Scientist: How does a binder grip a surface that mixes long, positively charged side chains with exposed backbone and greasy patches? That is the problem at this mostly helical site on an Asn/Gln amidotransferase domain-containing protein from Zingiberales.

The target, possibly one domain of that protein, is: MKLIVDPAAIEALVDKVLAANPKQLEQYRAGKTRLQGFFAGQVMKESKGKANPLVLNKILGVKLKGES

The starting design, an 87-residue minibinder, is: MEIVKAKLTIEVEKNGKEYKVIRFFEVDKNNIEKGVIDKFKKEFEILRKKGYNPIAVVIDLDIDDDDFVNKLKLKLSVILYSLKAMQ

Backbone model:
Amino acid sequence: MKLIVDPAAIEALVDKVLAANPKQLEQYRAGKTRLQGFFAGQVMKESKGKANPLVLNKILGVKLKGES
Amino acid sequence: MEIVKAKLTIEVEKNGKEYKVIRFFEVDKNNIEKGVIDKFKKEFEILRKKGYNPIAVVIDLDIDDDDFVNKLKLKLSVILYSLKAMQ
């Protein structure tokens, strides 16, 4: 099994997971910051374990804070 | 021994249907990570032997440290997929 380390490929997986979980995203932005770990787990599930965990979590942190 | 209350949620699949398995347990505050990982590994083996396919995992801990909990959630997800690759 080969890890996905390309940031663009992982970013696409993160975008897909956030789009698929709008209720949880709303809850995160309302203050449930522990949902970041939930989203990370869903990215791992979507990639079938191939996404590099450090890269996906870094991208998640950026996306979840929003682009202000 | 000071304990921390924990909630482990494992998403599993069997015959095309998804379920959530929830376990409440306690871990030693001085050894939280090991206690949680050991419990998850035991639950993973039990579920696999019963024919379930674990696909996601989440841990919640009764502690005031969101960064620690989020990092442990990620680590459990990595362990889940490492264990599945050993099949």
């Amino acid at each position: 099994m080969k890890l996905i380390v390309d940031p663009a490929a992982i970013e696409a997986l993160v975008d897909k997971v956030l789009a698929a979980n709008p209720k949880q995203l709303e809850q995160y932005r309302a203050g449930k910051t522990r949902l970041q770990g939930f989203f990370a787990g869903q990215v791992m599930k979507e990639s079938k374990g191939k996404a590099n965990p450090l890269v996906l979590n870094k991208i998640l942190g950026v996306k979840l804070k929003g682009e202000s | 021994m000071e304990i921390v209350k924990a909630k482990l949620t494992i998403e599993v699949e069997k015959n095309g249907k998804e379920y959530k398995v929830i376990r409440f347990f306690e871990v030693d505050k001085n050894n939280i990570e090991k206690g949680v990982i050991d419990k998850f590994k035991k639950e993973f083996e039990i579920l696999r032997k019963k024919g379930y396919n674990p696909i996601a995992v989440v841990i919640d801990l009764d502690i005031d440290d969101d960064d620690f909990v989020n990092k442990l959630k990620l680590k459990l997800s990595v362990i889940l997929y490492s264990l599945k690759a050993m099949q």

Colleague: All the structures and binding effects here are model predictions, and experiments might show something different. The binder begins with its strands, a loop and its second helix against the target. Its Glu11, Glu18, Ile55 and Tyr81 gather around target Lys45, while its Leu61, Ile63 and the early turns of that helix surround target Arg34.

Scientist: What happens with Asp65 to Ser, in the binder's loop?

Colleague: Predicted binding is improved, and the swap is kept. Both side chains only graze target Arg34, so the contacts don't explain the gain.

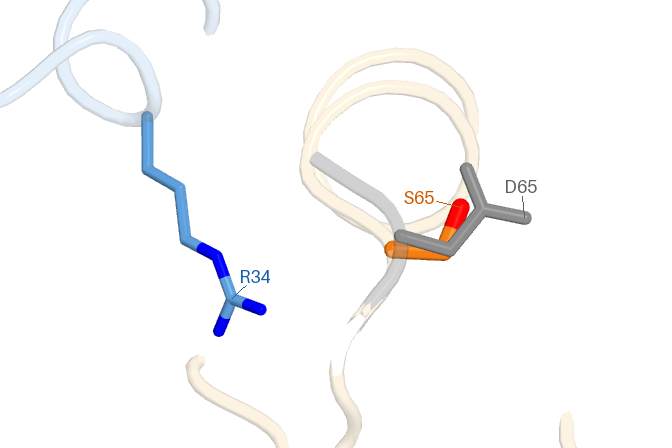
Asp65 to Ser near target Arg34, with the old side chain in gray, the new one in orange and the target in blue. In every panel, a dashed line is a polar contact in that particular model; the text counts only contacts that most of the models share.

Scientist: And Glu18 to Gln on the second strand, with Leu61 to Val on the third?

Colleague: That pair reduces predicted binding. Neutral Gln18 gives up the salt bridge to target Lys45, whereas Val61 keeps the backbone hydrogen bond to target Arg34. The lost charge is a plausible cause, though neither swap is isolated.

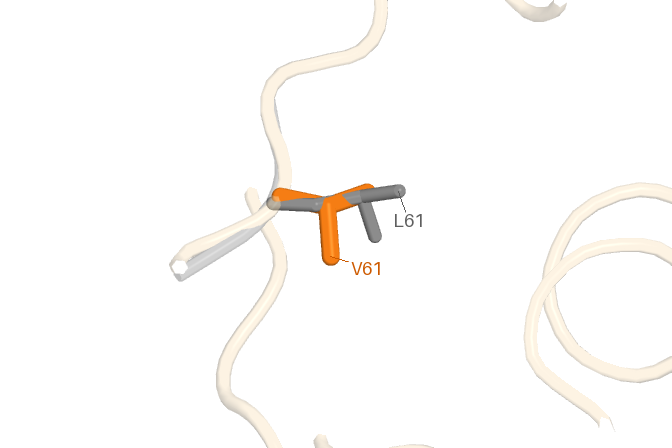
Leu61 to Val, with no target residue near enough to draw.

Scientist: What about Glu11 to Arg, on the first strand?

Colleague: Predicted binding is greatly reduced, and no reliable bound arrangement emerges. Glu11 hydrogen-bonds to target Gln42 and forms a salt bridge with target Lys45. Arginine reverses the charge, probably turning attraction into repulsion.

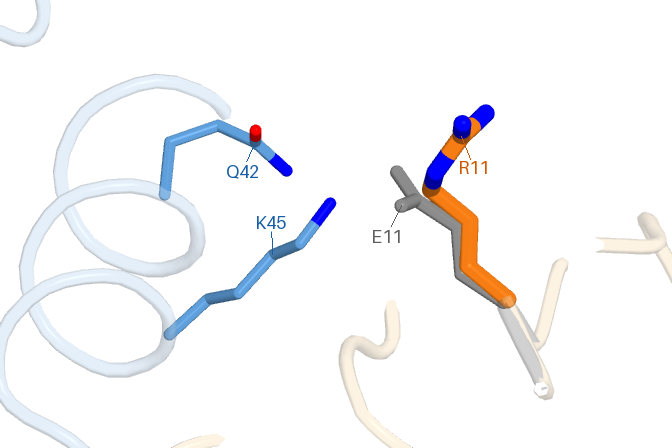
Glu11 to Arg, overlaid on the earlier pose beside target Gln42 and Lys45.

Scientist: Suppose Leu61 to Tyr comes with Val78 to Asn, in the second helix?

Colleague: This variant sharply reduces predicted binding and leaves the binder's placement uncertain. Leu61 bonds to target Arg34 through its backbone, and Val78 rests against target Pro53. A polar amide may suit that proline ring poorly, or tyrosine's bulk may disturb the strand.

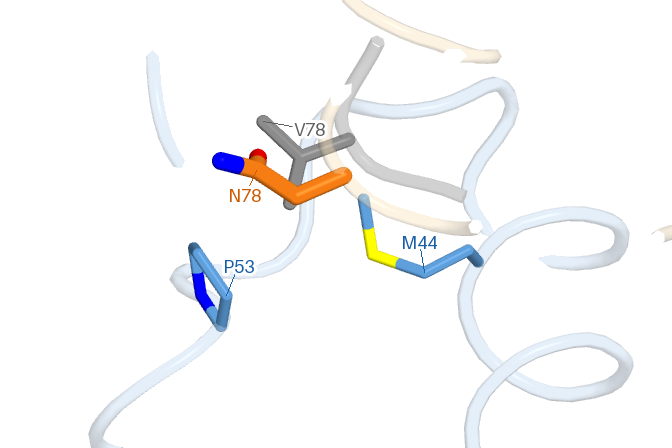
Val78 to Asn near target Met44 and Pro53.

Scientist: How does Asn70 to Arg fare, earlier in that helix?

Colleague: There is a large reduction in predicted binding, with no trustworthy pose. Asn70 lies against target Arg34 and hydrogen-bonds to the backbone of target Thr33 and Gly37. Arginine is probably too long for so close an approach, and it brings a positive charge next to another.

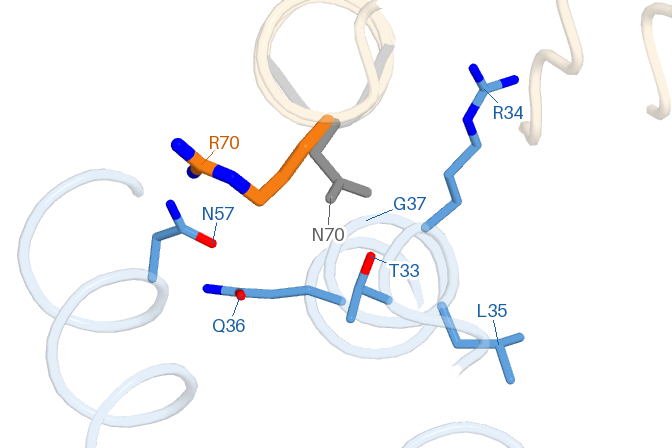
Asn70 to Arg, laid onto the earlier pose near target Thr33, Arg34 and Gly37.

Scientist: And Asn70 to Asp, together with Ser77 to Leu?

Colleague: Predicted binding is again greatly reduced, and the complex is unresolved. Aspartate is about asparagine's size but lacks its amide hydrogens to donate to the target backbone. Further along the helix, leucine may crowd target Met44, which the small Ser77 touches. Either swap could be responsible.

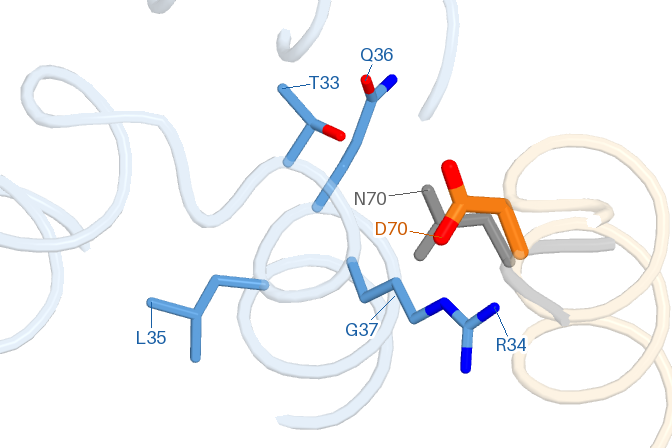
Asn70 to Asp, placed on the earlier pose beside target Thr33 through Gly37.

Scientist: What does Asp66 to Arg do, near the start of the helix?

Colleague: It reduces predicted binding severely, leaving no dependable structure. Asp66 hydrogen-bonds to target Thr33 and lies against target Arg34 in a salt bridge. An arginine cannot make that bridge and would be expected to repel Arg34.

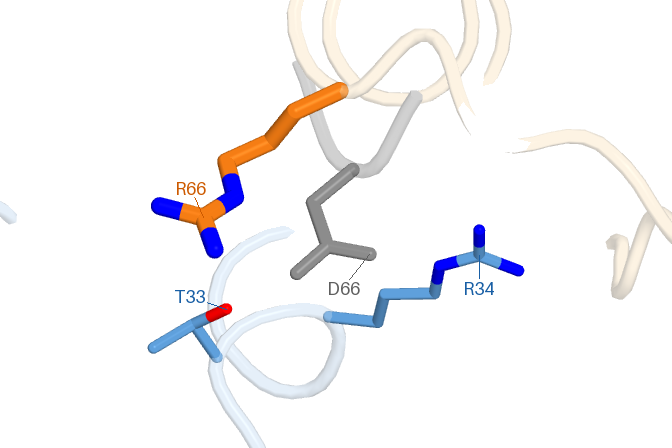
Asp66 to Arg, superimposed on the earlier pose with target Thr33 and Arg34.

Scientist: How about Asp66 to Leu with Tyr81 to Phe?

Colleague: Predicted binding is much reduced, and the binder has no clear placement. Leucine has neither the charge nor the hydrogen-bonding side chain of Asp66. At the helix's far end, phenylalanine removes the hydroxyl from a ring that touches target Met44, Lys45, Lys48 and Gly49. Whether that hydroxyl matters can't be separated out.

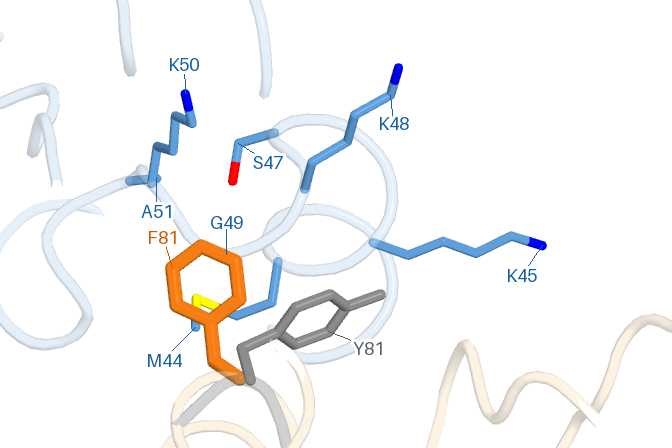
Tyr81 to Phe, overlaid on the earlier pose among target Met44, Lys45, Lys48 and Gly49.

Scientist: What follows from Ile63 to Thr and Val69 to Ala?

Colleague: Together they greatly reduce predicted binding, with no convincing pose. Ile63, in the loop, makes a backbone hydrogen bond to target Arg34, and Val69 presses on the same arginine from the helix. Threonine has the same backbone groups, so the cost may come from shrinking the nonpolar side chains that shape this corner.

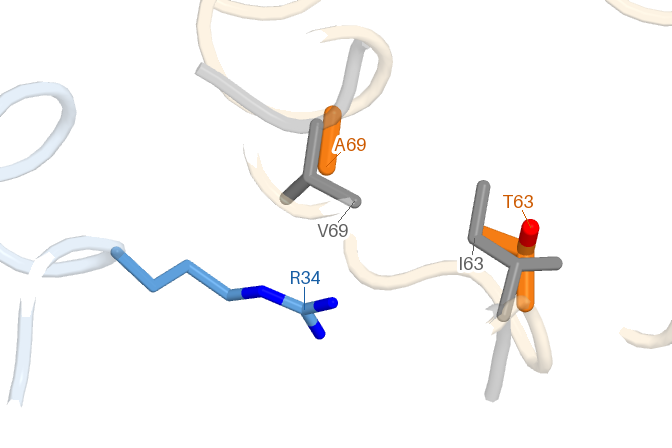
Ile63 to Thr and Val69 to Ala around target Arg34.

Scientist: And Asp66 to Pro with Tyr81 to Glu?

Colleague: The reduction in predicted binding is large, and the new contacts can't be read reliably. Proline cannot form the salt bridge to target Arg34. Glutamate might seem to suit target Lys45 and Lys48, but it sacrifices the ring that covers them and Met44. Both losses may contribute.

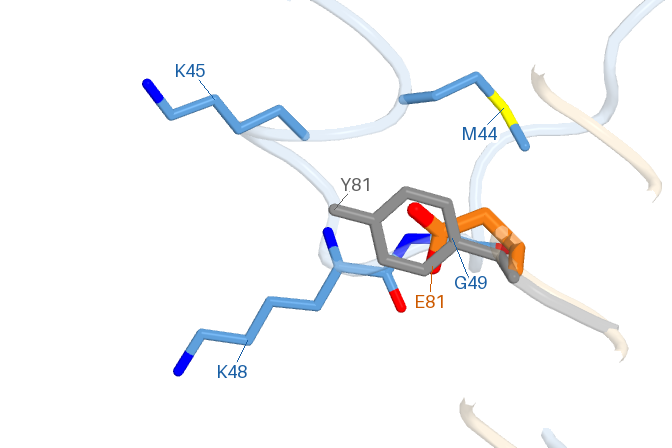
Tyr81 to Glu, set on the earlier pose near target Met44, Lys45 and Lys48.

Scientist: What about Tyr81 to Ile alone?

Colleague: Predicted binding is sharply reduced, with no settled bound structure. Isoleucine is hydrophobic but shorter and branched, which suggests that this patch needs the reach or flat face of the ring to span target Met44, Lys45, Lys48 and Gly49.

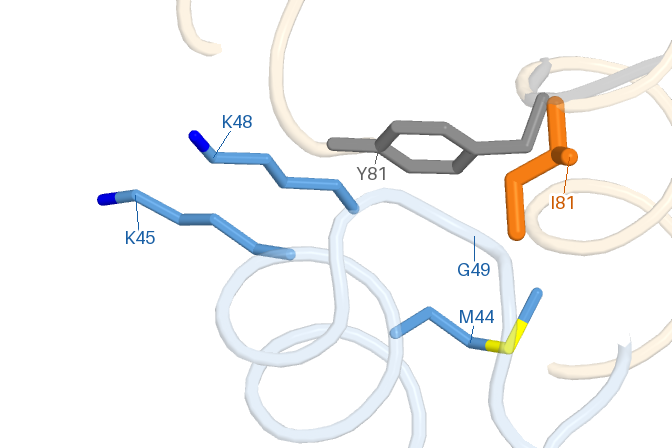
Tyr81 to Ile, laid onto the earlier pose with target Met44, Lys45, Lys48 and Gly49.

Scientist: How does Val58 to Asn, on the third strand, do with Lys73 to Gln in the helix?

Colleague: Predicted binding is greatly improved, and both join Ser65 in the best design so far. Asn58, like valine, only brushes target Phe38. Gln73 stays against target Gly37 and hydrogen-bonds to its backbone, where lysine bonds to that of Arg34. Elsewhere, binder Ala56 now meets target Lys45, and binder Asp60 gains a salt bridge to Arg34. Removing a positive charge near that arginine may help, but neither swap can be credited alone.

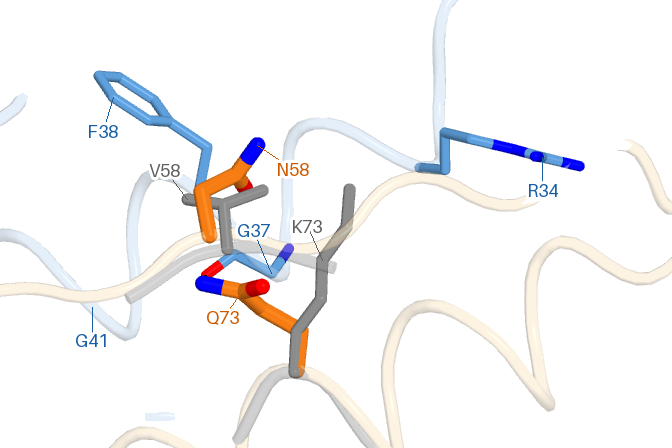
Lys73 to Gln and Val58 to Asn near target Arg34, Gly37 and Phe38.

Scientist: From there, what about Asn58 to Tyr with Ser77 to Thr?

Colleague: They reduce predicted binding. Tyr58 reaches target Phe38 and Gly41 and hydrogen-bonds to Gln42, Thr77 still touches target Met44, and binder Asp66 gains a bond to the target's Arg34 backbone. However, binder Glu11 and Gln73 lose their hydrogen bonds to target Gln42 and Gly37, and binder Tyr81 leaves target Lys48. The new contacts apparently don't repay the disruption.

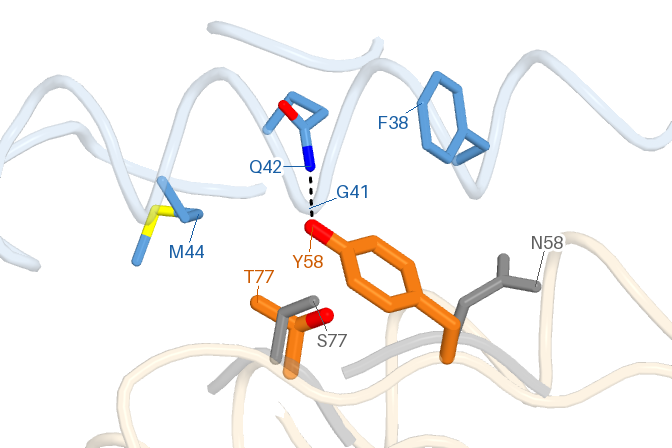
Asn58 to Tyr and Ser77 to Thr beside target Phe38, Gly41, Gln42 and Met44.

Scientist: And Ala56 to Leu, on the third strand, with Asn70 to Thr?

Colleague: Predicted binding is reduced. Leu56 touches target Gly41 and Gln42 as well as Lys45, while binder Glu11 loses its bond to Gln42. Thr70 leans on target Gln36 and bonds to the backbone of Arg34 instead of Thr33 and Gly37, with binder Asp66 picking up the Thr33 backbone. Either crowding at 56 or the shifted bonding at 70 could be the cause.

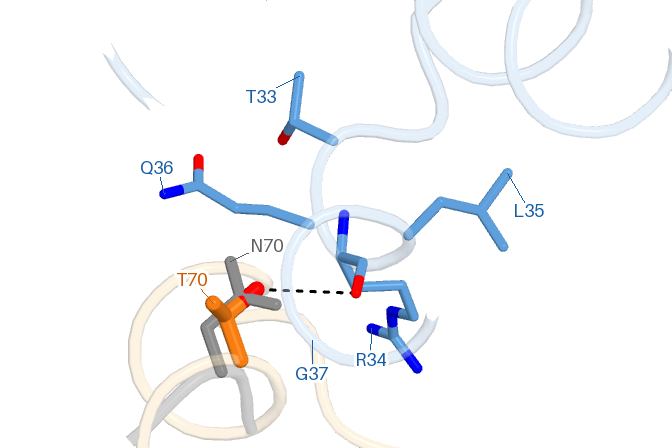
Asn70 to Thr alongside target Thr33 through Gly37.

Scientist: What does Asp66 to Arg do in the best design so far?

Colleague: Here too it greatly reduces predicted binding. Arg66 touches target Thr33 but loses the hydrogen bond to it and the salt bridge to Arg34, and it sits near the like charge of target Lys65. Binder Asn70 and Gln73 also lose contacts. That supports a need for negative charge here.

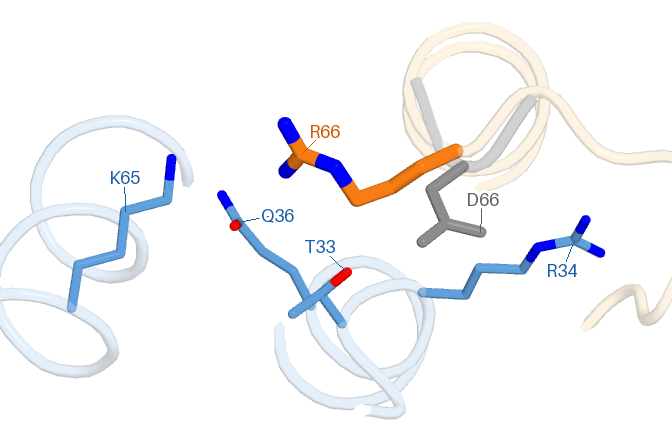
Asp66 to Arg among target Thr33, Arg34, Gln36 and Lys65.

Scientist: How about Leu74 to Trp, midway along the helix?

Colleague: Predicted binding is strongly reduced. Leucine fits against target Pro53 and Asn57, whereas tryptophan meets target Ala40, Pro53 and Leu56. Binder Asp60 gains a salt bridge to target Lys32, but binder Ser77 and Val78 come away from target Met44 and Pro53. The large ring may wedge the helix off the surface.

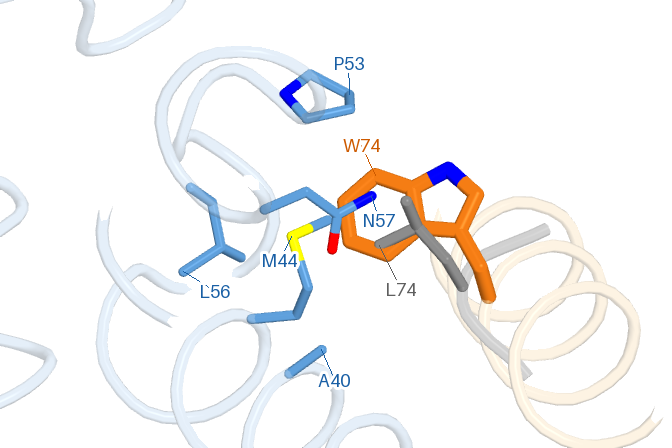
Leu74 to Trp near target Ala40, Pro53, Leu56 and Asn57.

Scientist: And Ser82 to Thr?

Colleague: Predicted binding is essentially unchanged, so serine stays. Neither residue makes a lasting contact with the target from this late helix position, which probably explains why an extra methyl matters so little.

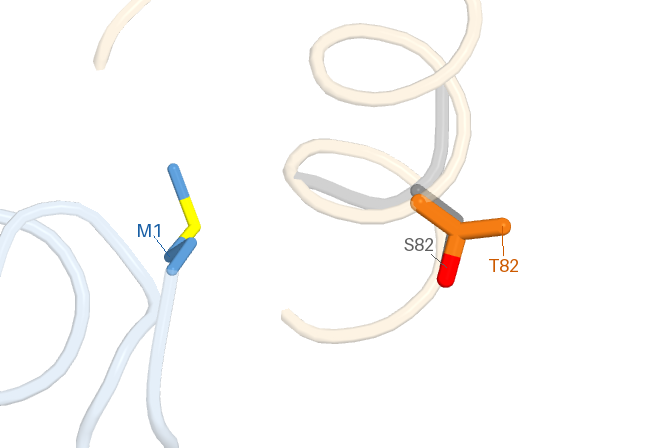
Ser82 to Thr, shown with target Met1.

Scientist: What happens with Ala56 to Gln plus Leu74 to Tyr?

Colleague: This variant greatly reduces predicted binding. Gln56 trades target Lys45 for contact with Gly41 and a hydrogen bond to Gln42, while binder Glu11 loses its own bond to Gln42. Tyr74 touches target Ala40 in place of Pro53 and Asn57. As in the earlier variants, extra bulk seems unwelcome at these positions, though each swap's share is unclear.

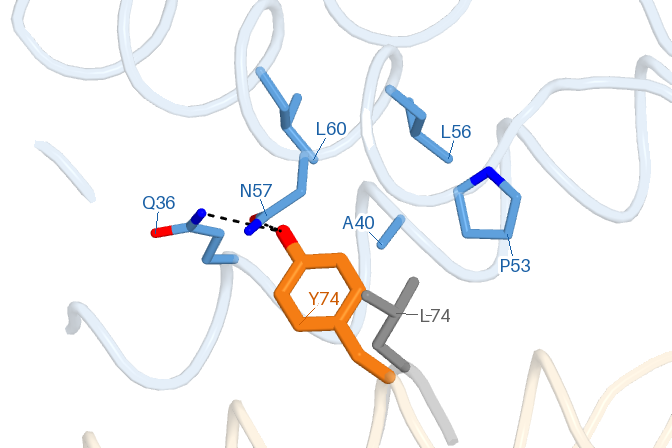
Leu74 to Tyr near target Ala40, Pro53 and Asn57.

Scientist: What about Asn70 to Ser?

Colleague: It improves predicted binding and is carried forward. Serine keeps the contact with target Arg34 and the bond to the Gly37 backbone, while binder Asp66 takes over the bond to the target's Thr33 backbone and settles against that residue. Binder Asn58 now rests on target Phe38, although binder Gln73 loses its Gly37 bond and Leu74 leaves target Pro53. A smaller hydrogen-bond donor may let its neighbours seat better.

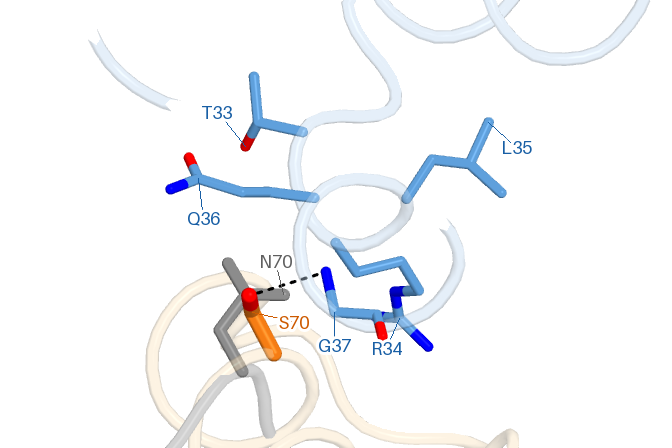
Asn70 to Ser beside target Thr33 through Gly37.

Scientist: Which design is best overall?

Colleague: The one combining Val58 to Asn, Asp65 to Ser, Asn70 to Ser and Lys73 to Gln. Its predicted binding is greatly improved over the start, and its interface is modelled with confidence.

Its sequence is: MEIVKAKLTIEVEKNGKEYKVIRFFEVDKNNIEKGVIDKFKKEFEILRKKGYNPIAVNIDLDIDSDDFVSKLQLKLSVILYSLKAMQ

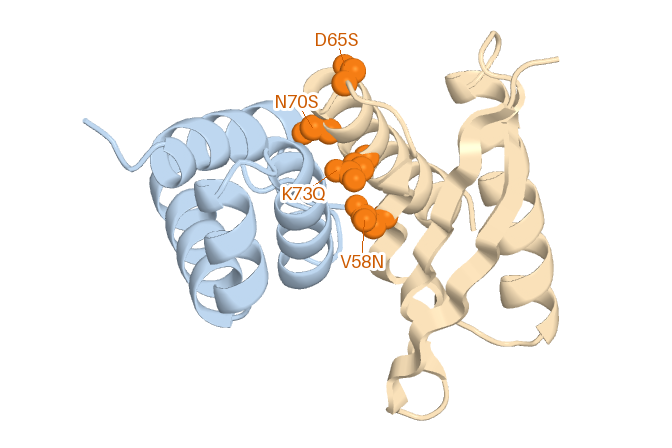
The whole final complex, with the target pale blue, the binder pale orange and side chains that differ from the start as orange spheres.

Scientist: So what does this target want from a binder?

Colleague: The predictions favor acidic side chains around two positive residues on the target. Binder Asp60 and Asp66 pair with Arg34, supported by Val69 and the backbone at 61 and 63, while binder Glu11 and Glu18 pair with Lys45. Where the binder's helix passes target Gly37, they favor neutral polar residues, with a small serine at 70 and glutamine at 73, the latter seen only alongside Asn58. Further on, they favor keeping the binder's modestly sized Leu74, Ser77 and Val78, and its Tyr81 ring over target Met44, Lys48 and Gly49.

On the binder, they argue against arginine at 11, 66 or 70, large aromatics at 74 and isoleucine at 81. Paired swaps also suggest caution with bulk at 56 and 58, where new contacts come with the loss of existing ones.